A helical minibinder on the surface of SYNPCC7002_A1590

The surface covered by this binder was a broad, largely hydrophobic face of SYNPCC7002_A1590, an uncharacterized protein from Picosynechococcus sp. Strands, helices and loops all contributed aliphatic or aromatic side chains, with scattered polar residues among them. The structures were computed, and every binding outcome was a prediction drawn from a modeled interface rather than a measurement.

Target sequence: MAIRFQALEVVALSVPEAPRPIQEYLQDIDCLVGAIADPERTEKIAPDQYQLKMRPIGFLDLYKFQPIVTLKIWCDRHYQVHIKSLDYQLRGLEPFMKGFKLDVTGRLQPIADEQEQWLLEGEADLQVKLELPPPLWFTPKALVKKTGDRLLREILQRIKGQLLDQLVRDYQVWANGTRENSACGDRLETHP

Starting sequence of the 73-residue binder: PMSILEKFAMMITVAPMTVIVKAEILAVEAEEERERREGGEGEEERERRRELRRALNEILLKLQDFFQKIANQ

Here is the predicted structure of the unmutated complex.
Amino acid sequence: MAIRFQALEVVALSVPEAPRPIQEYLQDIDCLVGAIADPERTEKIAPDQYQLKMRPIGFLDLYKFQPIVTLKIWCDRHYQVHIKSLDYQLRGLEPFMKGFKLDVTGRLQPIADEQEQWLLEGEADLQVKLELPPPLWFTPKALVKKTGDRLLREILQRIKGQLLDQLVRDYQVWANGTRENSACGDRLETHP
Amino acid sequence: PMSILEKFAMMITVAPMTVIVKAEILAVEAEEERERREGGEGEEERERRRELRRALNEILLKLQDFFQKIANQ
Repeated sequence: MAIRFQALEVVALSVPEAPRPIQEYLQDIDCLVGAIADPERTEKIAPDQYQLKMRPIGFLDLYKFQPIVTLKIWCDRHYQVHIKSLDYQLRGLEPFMKGFKLDVTGRLQPIADEQEQWLLEGEADLQVKLELPPPLWFTPKALVKKTGDRLLREILQRIKGQLLDQLVRDYQVWANGTRENSACGDRLETHP
Repeated sequence: PMSILEKFAMMITVAPMTVIVKAEILAVEAEEERERREGGEGEEERERRRELRRALNEILLKLQDFFQKIANQ
């Protein structure tokens, strides 16, 4: 018996004025990934695909687990940045999280308002599916779904705020010509 | 310090676990309510259910604490 939790968040944020355009910043996806992920734990596995292997974490004295996330991240020809989860592995907890699937999609686009001020506009859609264990087959699924949806919304809202704050700060550093202080350094290594 | 994507991955792992444990506690509470109205269980079955409820509550508290620790980084 499967259940699906879902949350949707929309984004609108003013872009501070800077000497270089936001569109140029958004095109360098390796720099964007460096702003929001740990480069020592992130591997570029294809031109638009990144694998993040988190630290193994001990939890509840009995469990060690390691999230491994594969993301497709790209900028289209209209300067819209897209993100899509391709795979999510929860190493260490697989027997207890049967049928677990993560689906994340997002987009972020620079647009100009009528005063030629730049905005970042977009949305994120988070879905988590899993199979309910047998003891829960007779539990009201509507209550379980409501609880899960609320928690996913809280996660999305927090991550949205932190991600947007970080991207704007990194953009301002990058745009003012201080490359060593932005995430656009050469920290994301690709092997020949 | 935890990167934004690492924080996200940790939180989306813990949230489903928290929801499942909450649901199992509700299921145990529903069984306790039925026993109060109808009876018919032996003492050994009631004790096993109490032990399960205690374990689930302990797990829930640890999950909630872990989630808040991640969220507040």

The binder's first helix made most of the contacts, beginning with backbone hydrogen bonds from Ile4 and Leu5 to target Ile36, while its second helix added a smaller patch. Each round was compared with the parent sequence, the best design up to that point.

With S3L introduced in the first round, the predicted affinity for the target fell. Leucine lay against target Ala37 and Asp38, as serine had, but neighboring binder Ile4 lost its packing and backbone hydrogen bond with target Ile36. Serine often stabilizes the start of a helix, and may have helped position this one. Ser3 was retained.

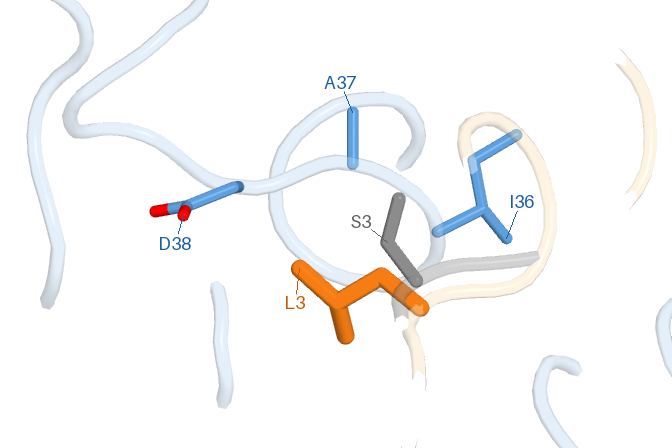
S3L beside target Ile36, Ala37 and Asp38, with the old side chain gray, the new one orange and target residues blue. The close-ups each come from a single predicted structure, whose polar contacts are dashed; the description keeps to bonds found in a majority of the models.

With A30L, the binder's modeled hold on the target was essentially unchanged. Alanine, far along the first helix, had made no steady contact, and leucine only grazed Pro140 in a target loop. The added hydrophobic surface probably remained too exposed to matter, and the mutation was not kept.

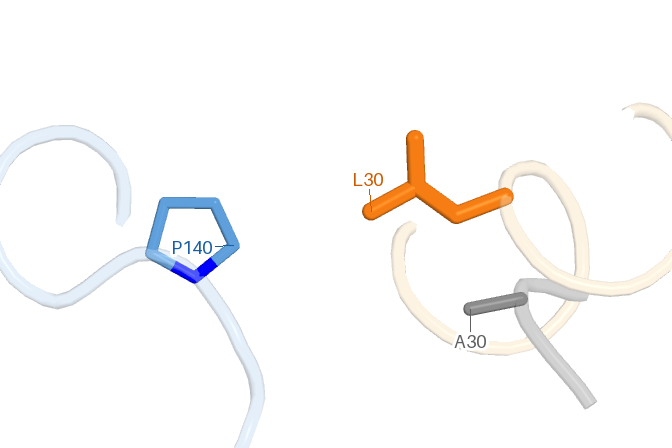
A30L near target Pro140.

The next round tested T13Y, whose computed effect was unfavorable for binding. Threonine, in the first helix, had rested against target Phe65 and Leu90 and hydrogen-bonded to Tyr88. Tyrosine reached target Pro67, Val69 and Phe100 but gave up Phe65 and the hydrogen bond. Binder Ile4 and Ala15 also lost packing, suggesting that the large ring disturbed the seating of the helix. Thr13 stayed.

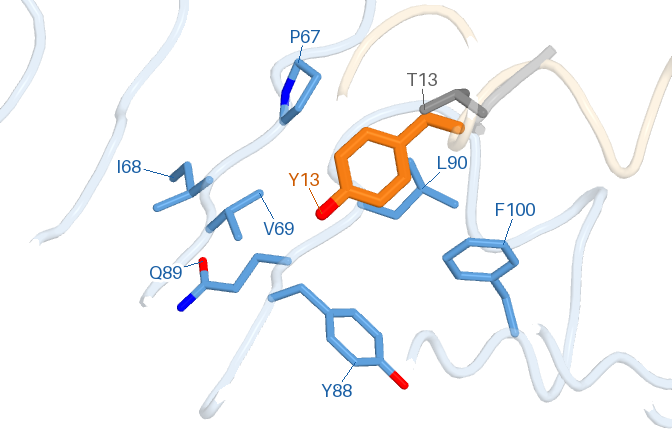
T13Y among target Pro67, Val69, Tyr88, Leu90 and Phe100.

When M2I/M10N was made, the binder was predicted to bind better. Ile2, in the opening loop, brushed target Arg55, whereas methionine had lacked a steady partner. In the first helix, Met10 had touched target Met54, Ile57 and Pro67, of which asparagine kept only Ile57. Binder Glu6 meanwhile gained a hydrogen bond to the backbone of target Arg55. A shorter residue at position 10 may have eased crowding, but neither mutation was tested alone. Both entered the parent sequence.

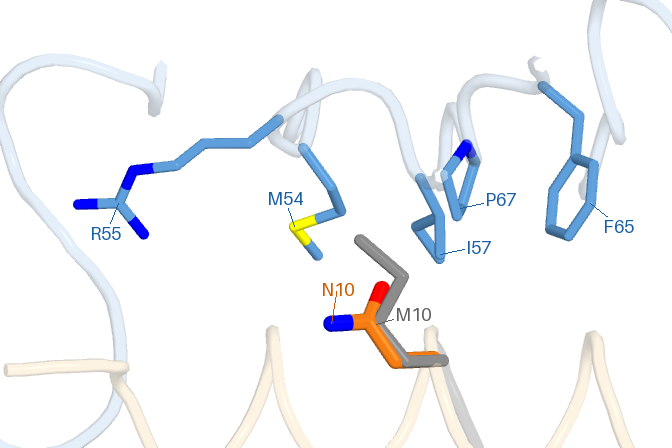
M10N beside target Met54, Arg55, Ile57 and Pro67.

T13I/V19T, compared with the new parent sequence, was predicted to reduce affinity. Ile13 kept the contacts with target Phe65 and Leu90 and added Pro67, but its side chain could not hydrogen-bond to Tyr88. Farther along the helix, Thr19 retained valine's contact with target Phe5 and added Val144, Thr147 and Gly148. Either extra bulk at position 13 or polarity at position 19 could have been responsible, and the pair was dropped.

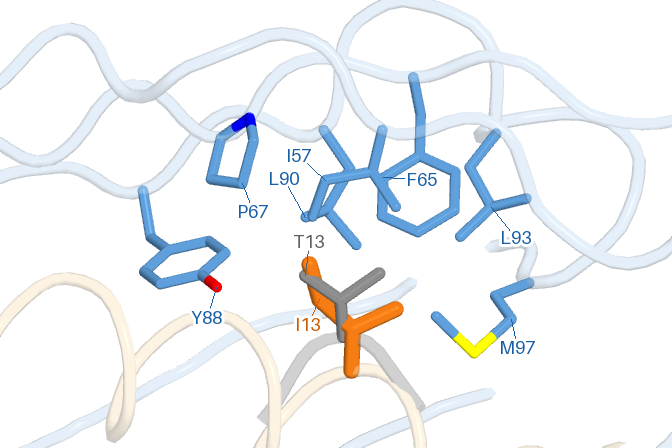
T13I with target Phe65, Pro67, Tyr88 and Leu90.

With K7T introduced, the predicted affinity rose slightly. Lysine, early in the first helix, had lain against target Ile159 and Gln162 and hydrogen-bonded to the latter. Threonine touched only Ile159. The contacts did not explain the gain, although a short side chain generally loses less freedom on binding. The mutation was carried forward.

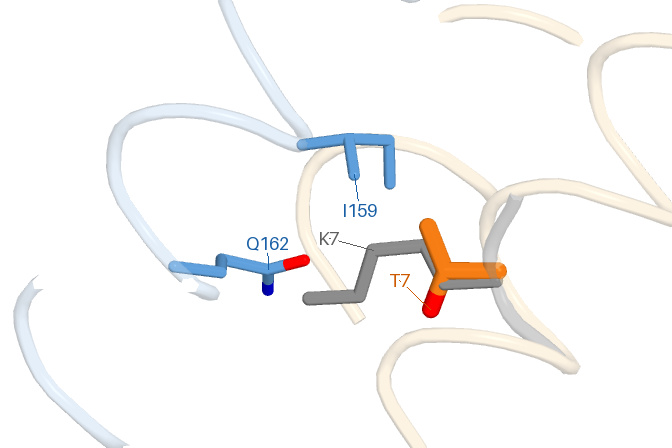
K7T facing target Ile159 and Gln162.

With P1N, the modeled hold on the target loosened. At the binder's amino terminus, proline and asparagine alike merely skimmed target Arg55. Packing shifted farther away, where binder Ala15 lost target Leu151 and binder Pro16 exchanged target Met97 for Phe96, but no local contact accounted for the result. Pro1 was retained.

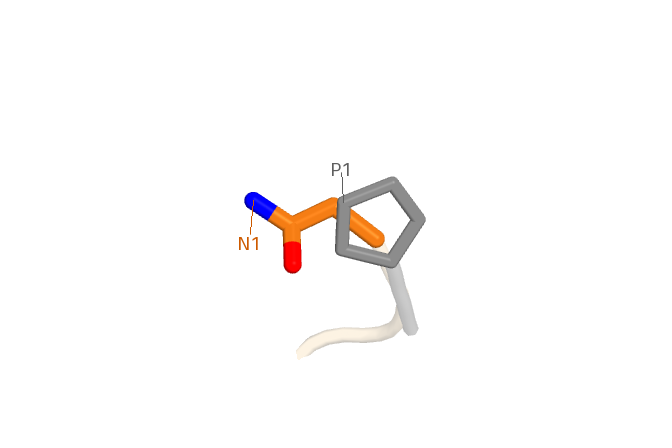
P1N, with no target residue close enough to be drawn.

For E6Q/N10F, the computed effect was strongly unfavorable for binding. Glu6 had packed against target Met54 and Arg55 and hydrogen-bonded to the Arg55 backbone. Glutamine bonded instead to target Thr42 and the backbones of Asp38 and Arg41. Phe10 spread beyond target Ile57 onto Met54, Phe65 and Pro67, while binder Ser3, Thr7 and Ala9 lost contacts. The ring, the lost negative charge or both may have displaced the start of the helix. Neither mutation was kept.

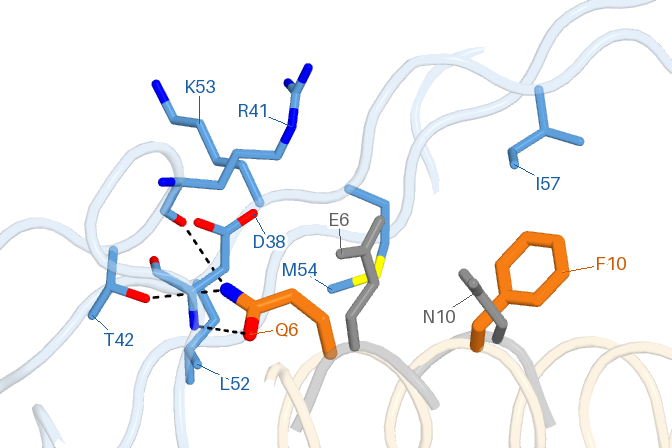
E6Q/N10F with target Asp38, Arg41, Thr42, Met54 and Ile57.

When T13V/K62E was made, the binder was expected to bind about equally well. Valine, close to threonine in shape, preserved the packing against target Phe65 and Leu90 without the hydrogen bond to Tyr88. On the second helix, Glu62 touched target Phe59 and Leu60 just as lysine had. Unless the mutations offset each other, size mattered more than the hydroxyl at position 13, and charge mattered little at position 62. The parent sequence stood.

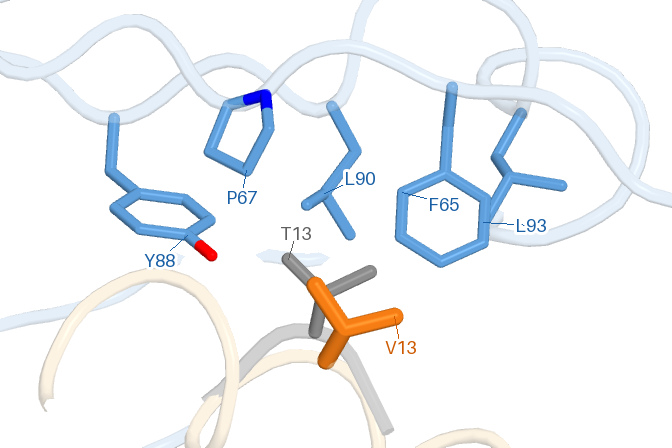
T13V beside target Phe65, Tyr88 and Leu90.

V19T alone, compared with the parent sequence, was predicted to reduce affinity sharply. Valine had rested on target Phe5, and threonine kept that contact while adding Thr147 and Gly148. Because the two residues are similar in size, the likely cost was a hydroxyl withdrawn from water without a compensating hydrogen bond. This mutation may therefore have contributed to the earlier result for T13I/V19T. Val19 stayed.

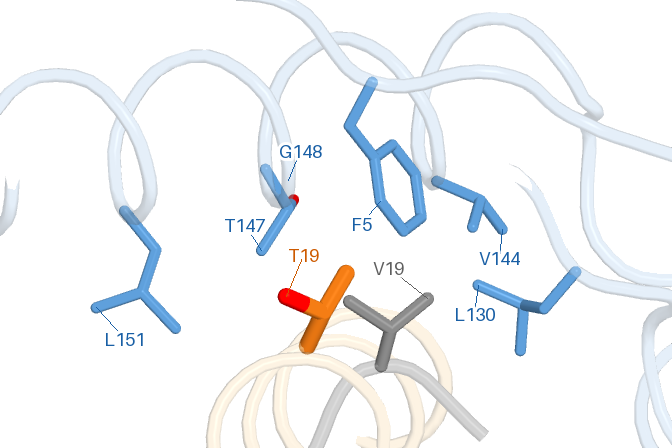
V19T among target Phe5, Leu130, Thr147 and Gly148.

With A9V/T13I introduced, the predicted affinity fell steeply. Ala9 had fitted against target Met54 and Pro67, and valine extended to Val69, while Ile13 again added target Pro67. The hydrogen bonds to target Tyr88, from the Ala9 backbone and from Thr13, disappeared. Enlarging residues on successive turns plausibly crowded the helix against the target's strands, though their shares could not be separated. The pair was discarded.

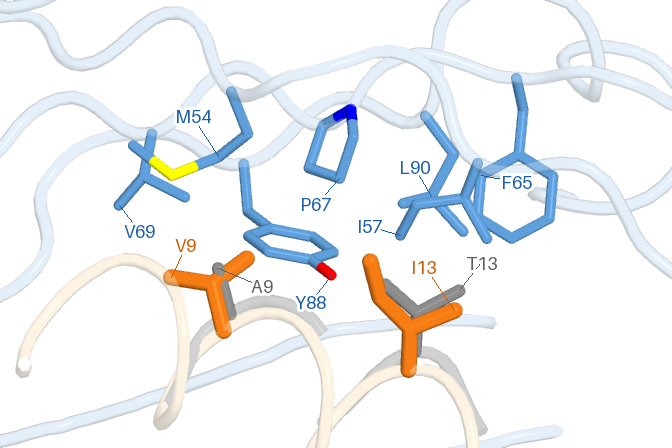
A9V/T13I against target Met54, Phe65, Pro67, Val69 and Tyr88.

With L5M, the modeled hold on the target remained about the same. Methionine preserved leucine's backbone hydrogen bond to target Ile36 and its packing against Ile36 and Leu52, and also reached Ala37 and Leu71. Neighboring binder Glu6, however, lost its hydrogen bond to target Arg55. The site appeared to accept either hydrophobic side chain, and Leu5 was kept.

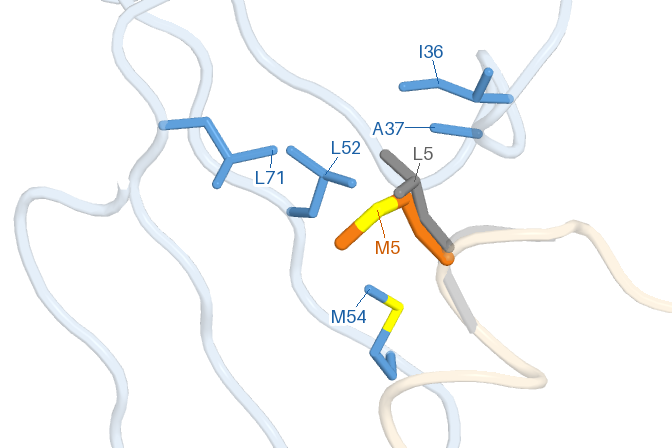
L5M with target Ile36, Ala37, Leu52 and Leu71.

Another round tested F66L, whose computed effect was slightly favorable for binding. From the second helix, leucine met target Phe59 as phenylalanine had, and binder Thr13 gained contact with target Ile57. The smaller residue may have let this region settle more closely while staying hydrophobic. Leu66 joined the parent sequence.

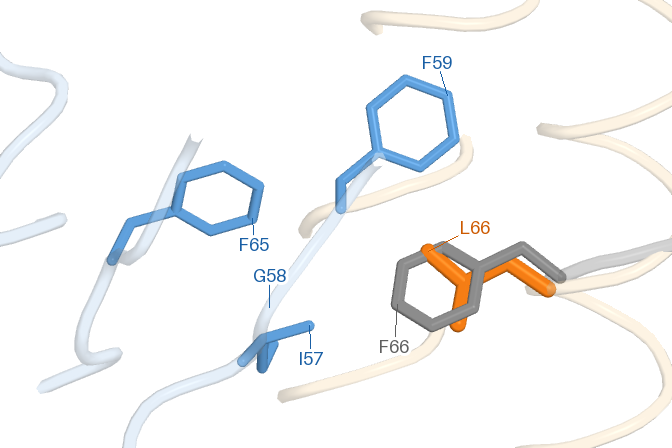
F66L near target Ile57, Gly58, Phe59 and Phe65.

When I20L was made, the binder was predicted to bind about as well as before. Leucine, in the first helix, kept isoleucine's contact with target Leu130 and added Phe96, while binder Leu66 lost touch with target Phe59. The branching of this hydrophobic side chain seemed to matter little, and Ile20 remained.

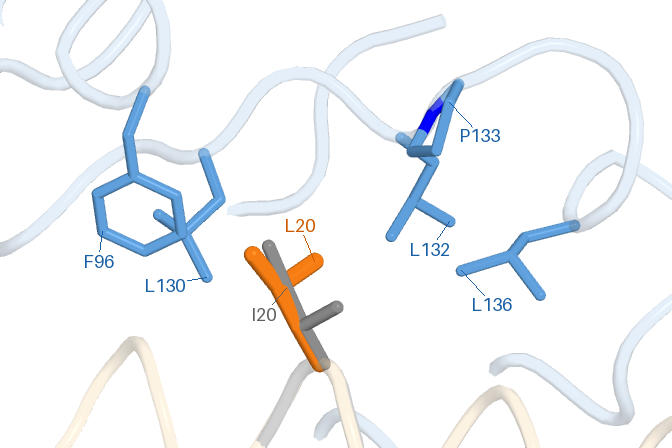
I20L beside target Phe96, Leu130 and Leu136.

P16V, compared with the parent sequence, was predicted to enhance affinity slightly. Proline had contacted target Met97, Phe100 and Leu130, whereas valine met Leu93 and Phe100. Proline lacks the amide hydrogen needed for regular helical bonding, so replacing it may have steadied the first helix while preserving a nonpolar face. The mutation was adopted.

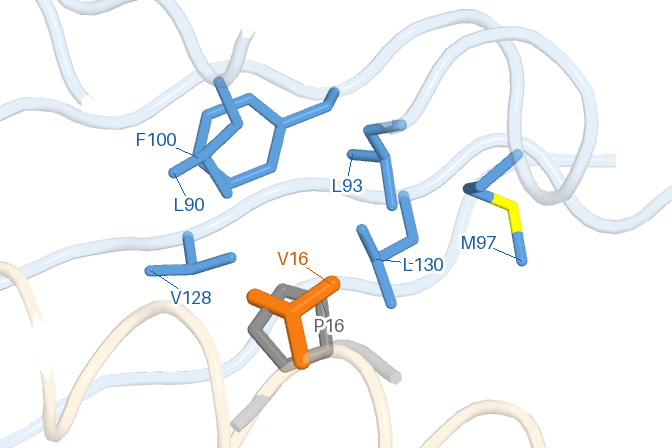
P16V among target Leu93, Met97, Phe100 and Leu130.

With V16F introduced, the predicted affinity held roughly steady. The ring kept target Phe100, left Leu93 and reached Phe5, Met97, Val128, Leu130 and Leu152. Binder Ile4, Ile12 and Thr13 each lost some packing, which perhaps canceled the local gain. There appeared to be room for an aromatic residue but no net benefit, and Val16 stayed.

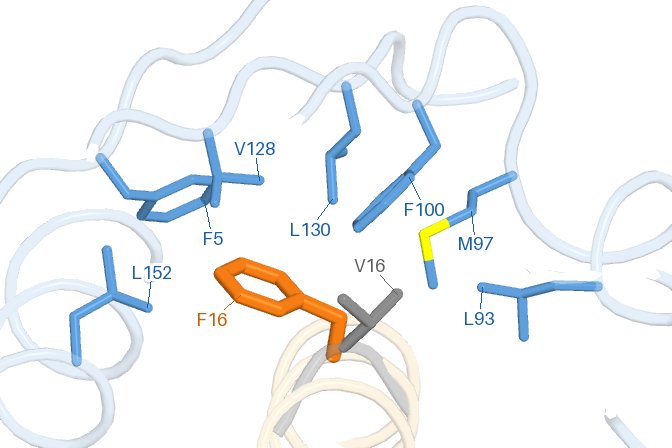
V16F with target Phe5, Met97, Phe100, Val128, Leu130 and Leu152.

The best design overall carried M2I/K7T/M10N/P16V/F66L. Its interface was modeled with confidence, and it was predicted to bind far better than the starting design.

Final sequence: PISILETFANMITVAVMTVIVKAEILAVEAEEERERREGGEGEEERERRRELRRALNEILLKLQDLFQKIANQ

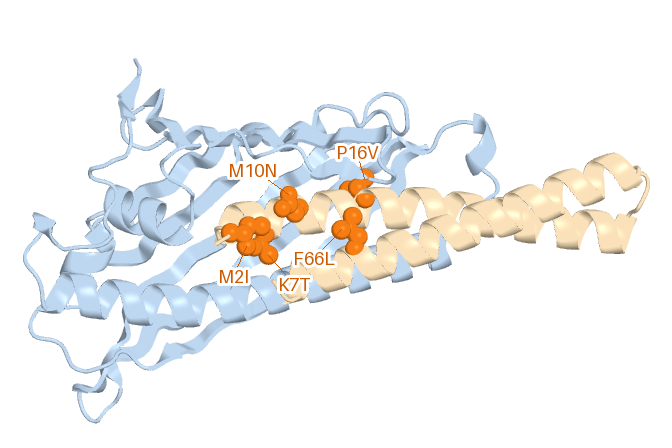
The final complex, with the target pale blue, the binder pale orange and side chains that differ from the start shown as orange spheres.

Taken together, the predictions favored a helix with a closely fitted hydrophobic face. Binder Ile4 and Leu5 anchored its start through packing and backbone hydrogen bonds to target Ile36, with serine preferred over leucine just before them. Binder Phe8 and Ile12, never varied, covered target Leu126 and Ile155, and binder Glu6 formed a salt bridge with target Arg55. Opposite the target's strands, the favored designs had compact residues: Ala9, Asn10 and threonine or valine at position 13, although much of that evidence came from paired mutations. Position 19 called for nonpolar valine, position 16 for valine or phenylalanine slightly ahead of proline, and positions 5 and 20 tolerated similar hydrophobic replacements. Smaller residues were modestly preferred at position 7 and at position 66 in the second helix, whose Ile59, Leu63 and Phe67 supplied further nonpolar cover.

The predictions argued against a hydroxyl at position 19, tyrosine at 13, asparagine at 1, joint enlargement of 9 and 13, and glutamine at 6 combined with phenylalanine at 10. They favored side chains that matched the available space and polarity over those that simply reached more of the target.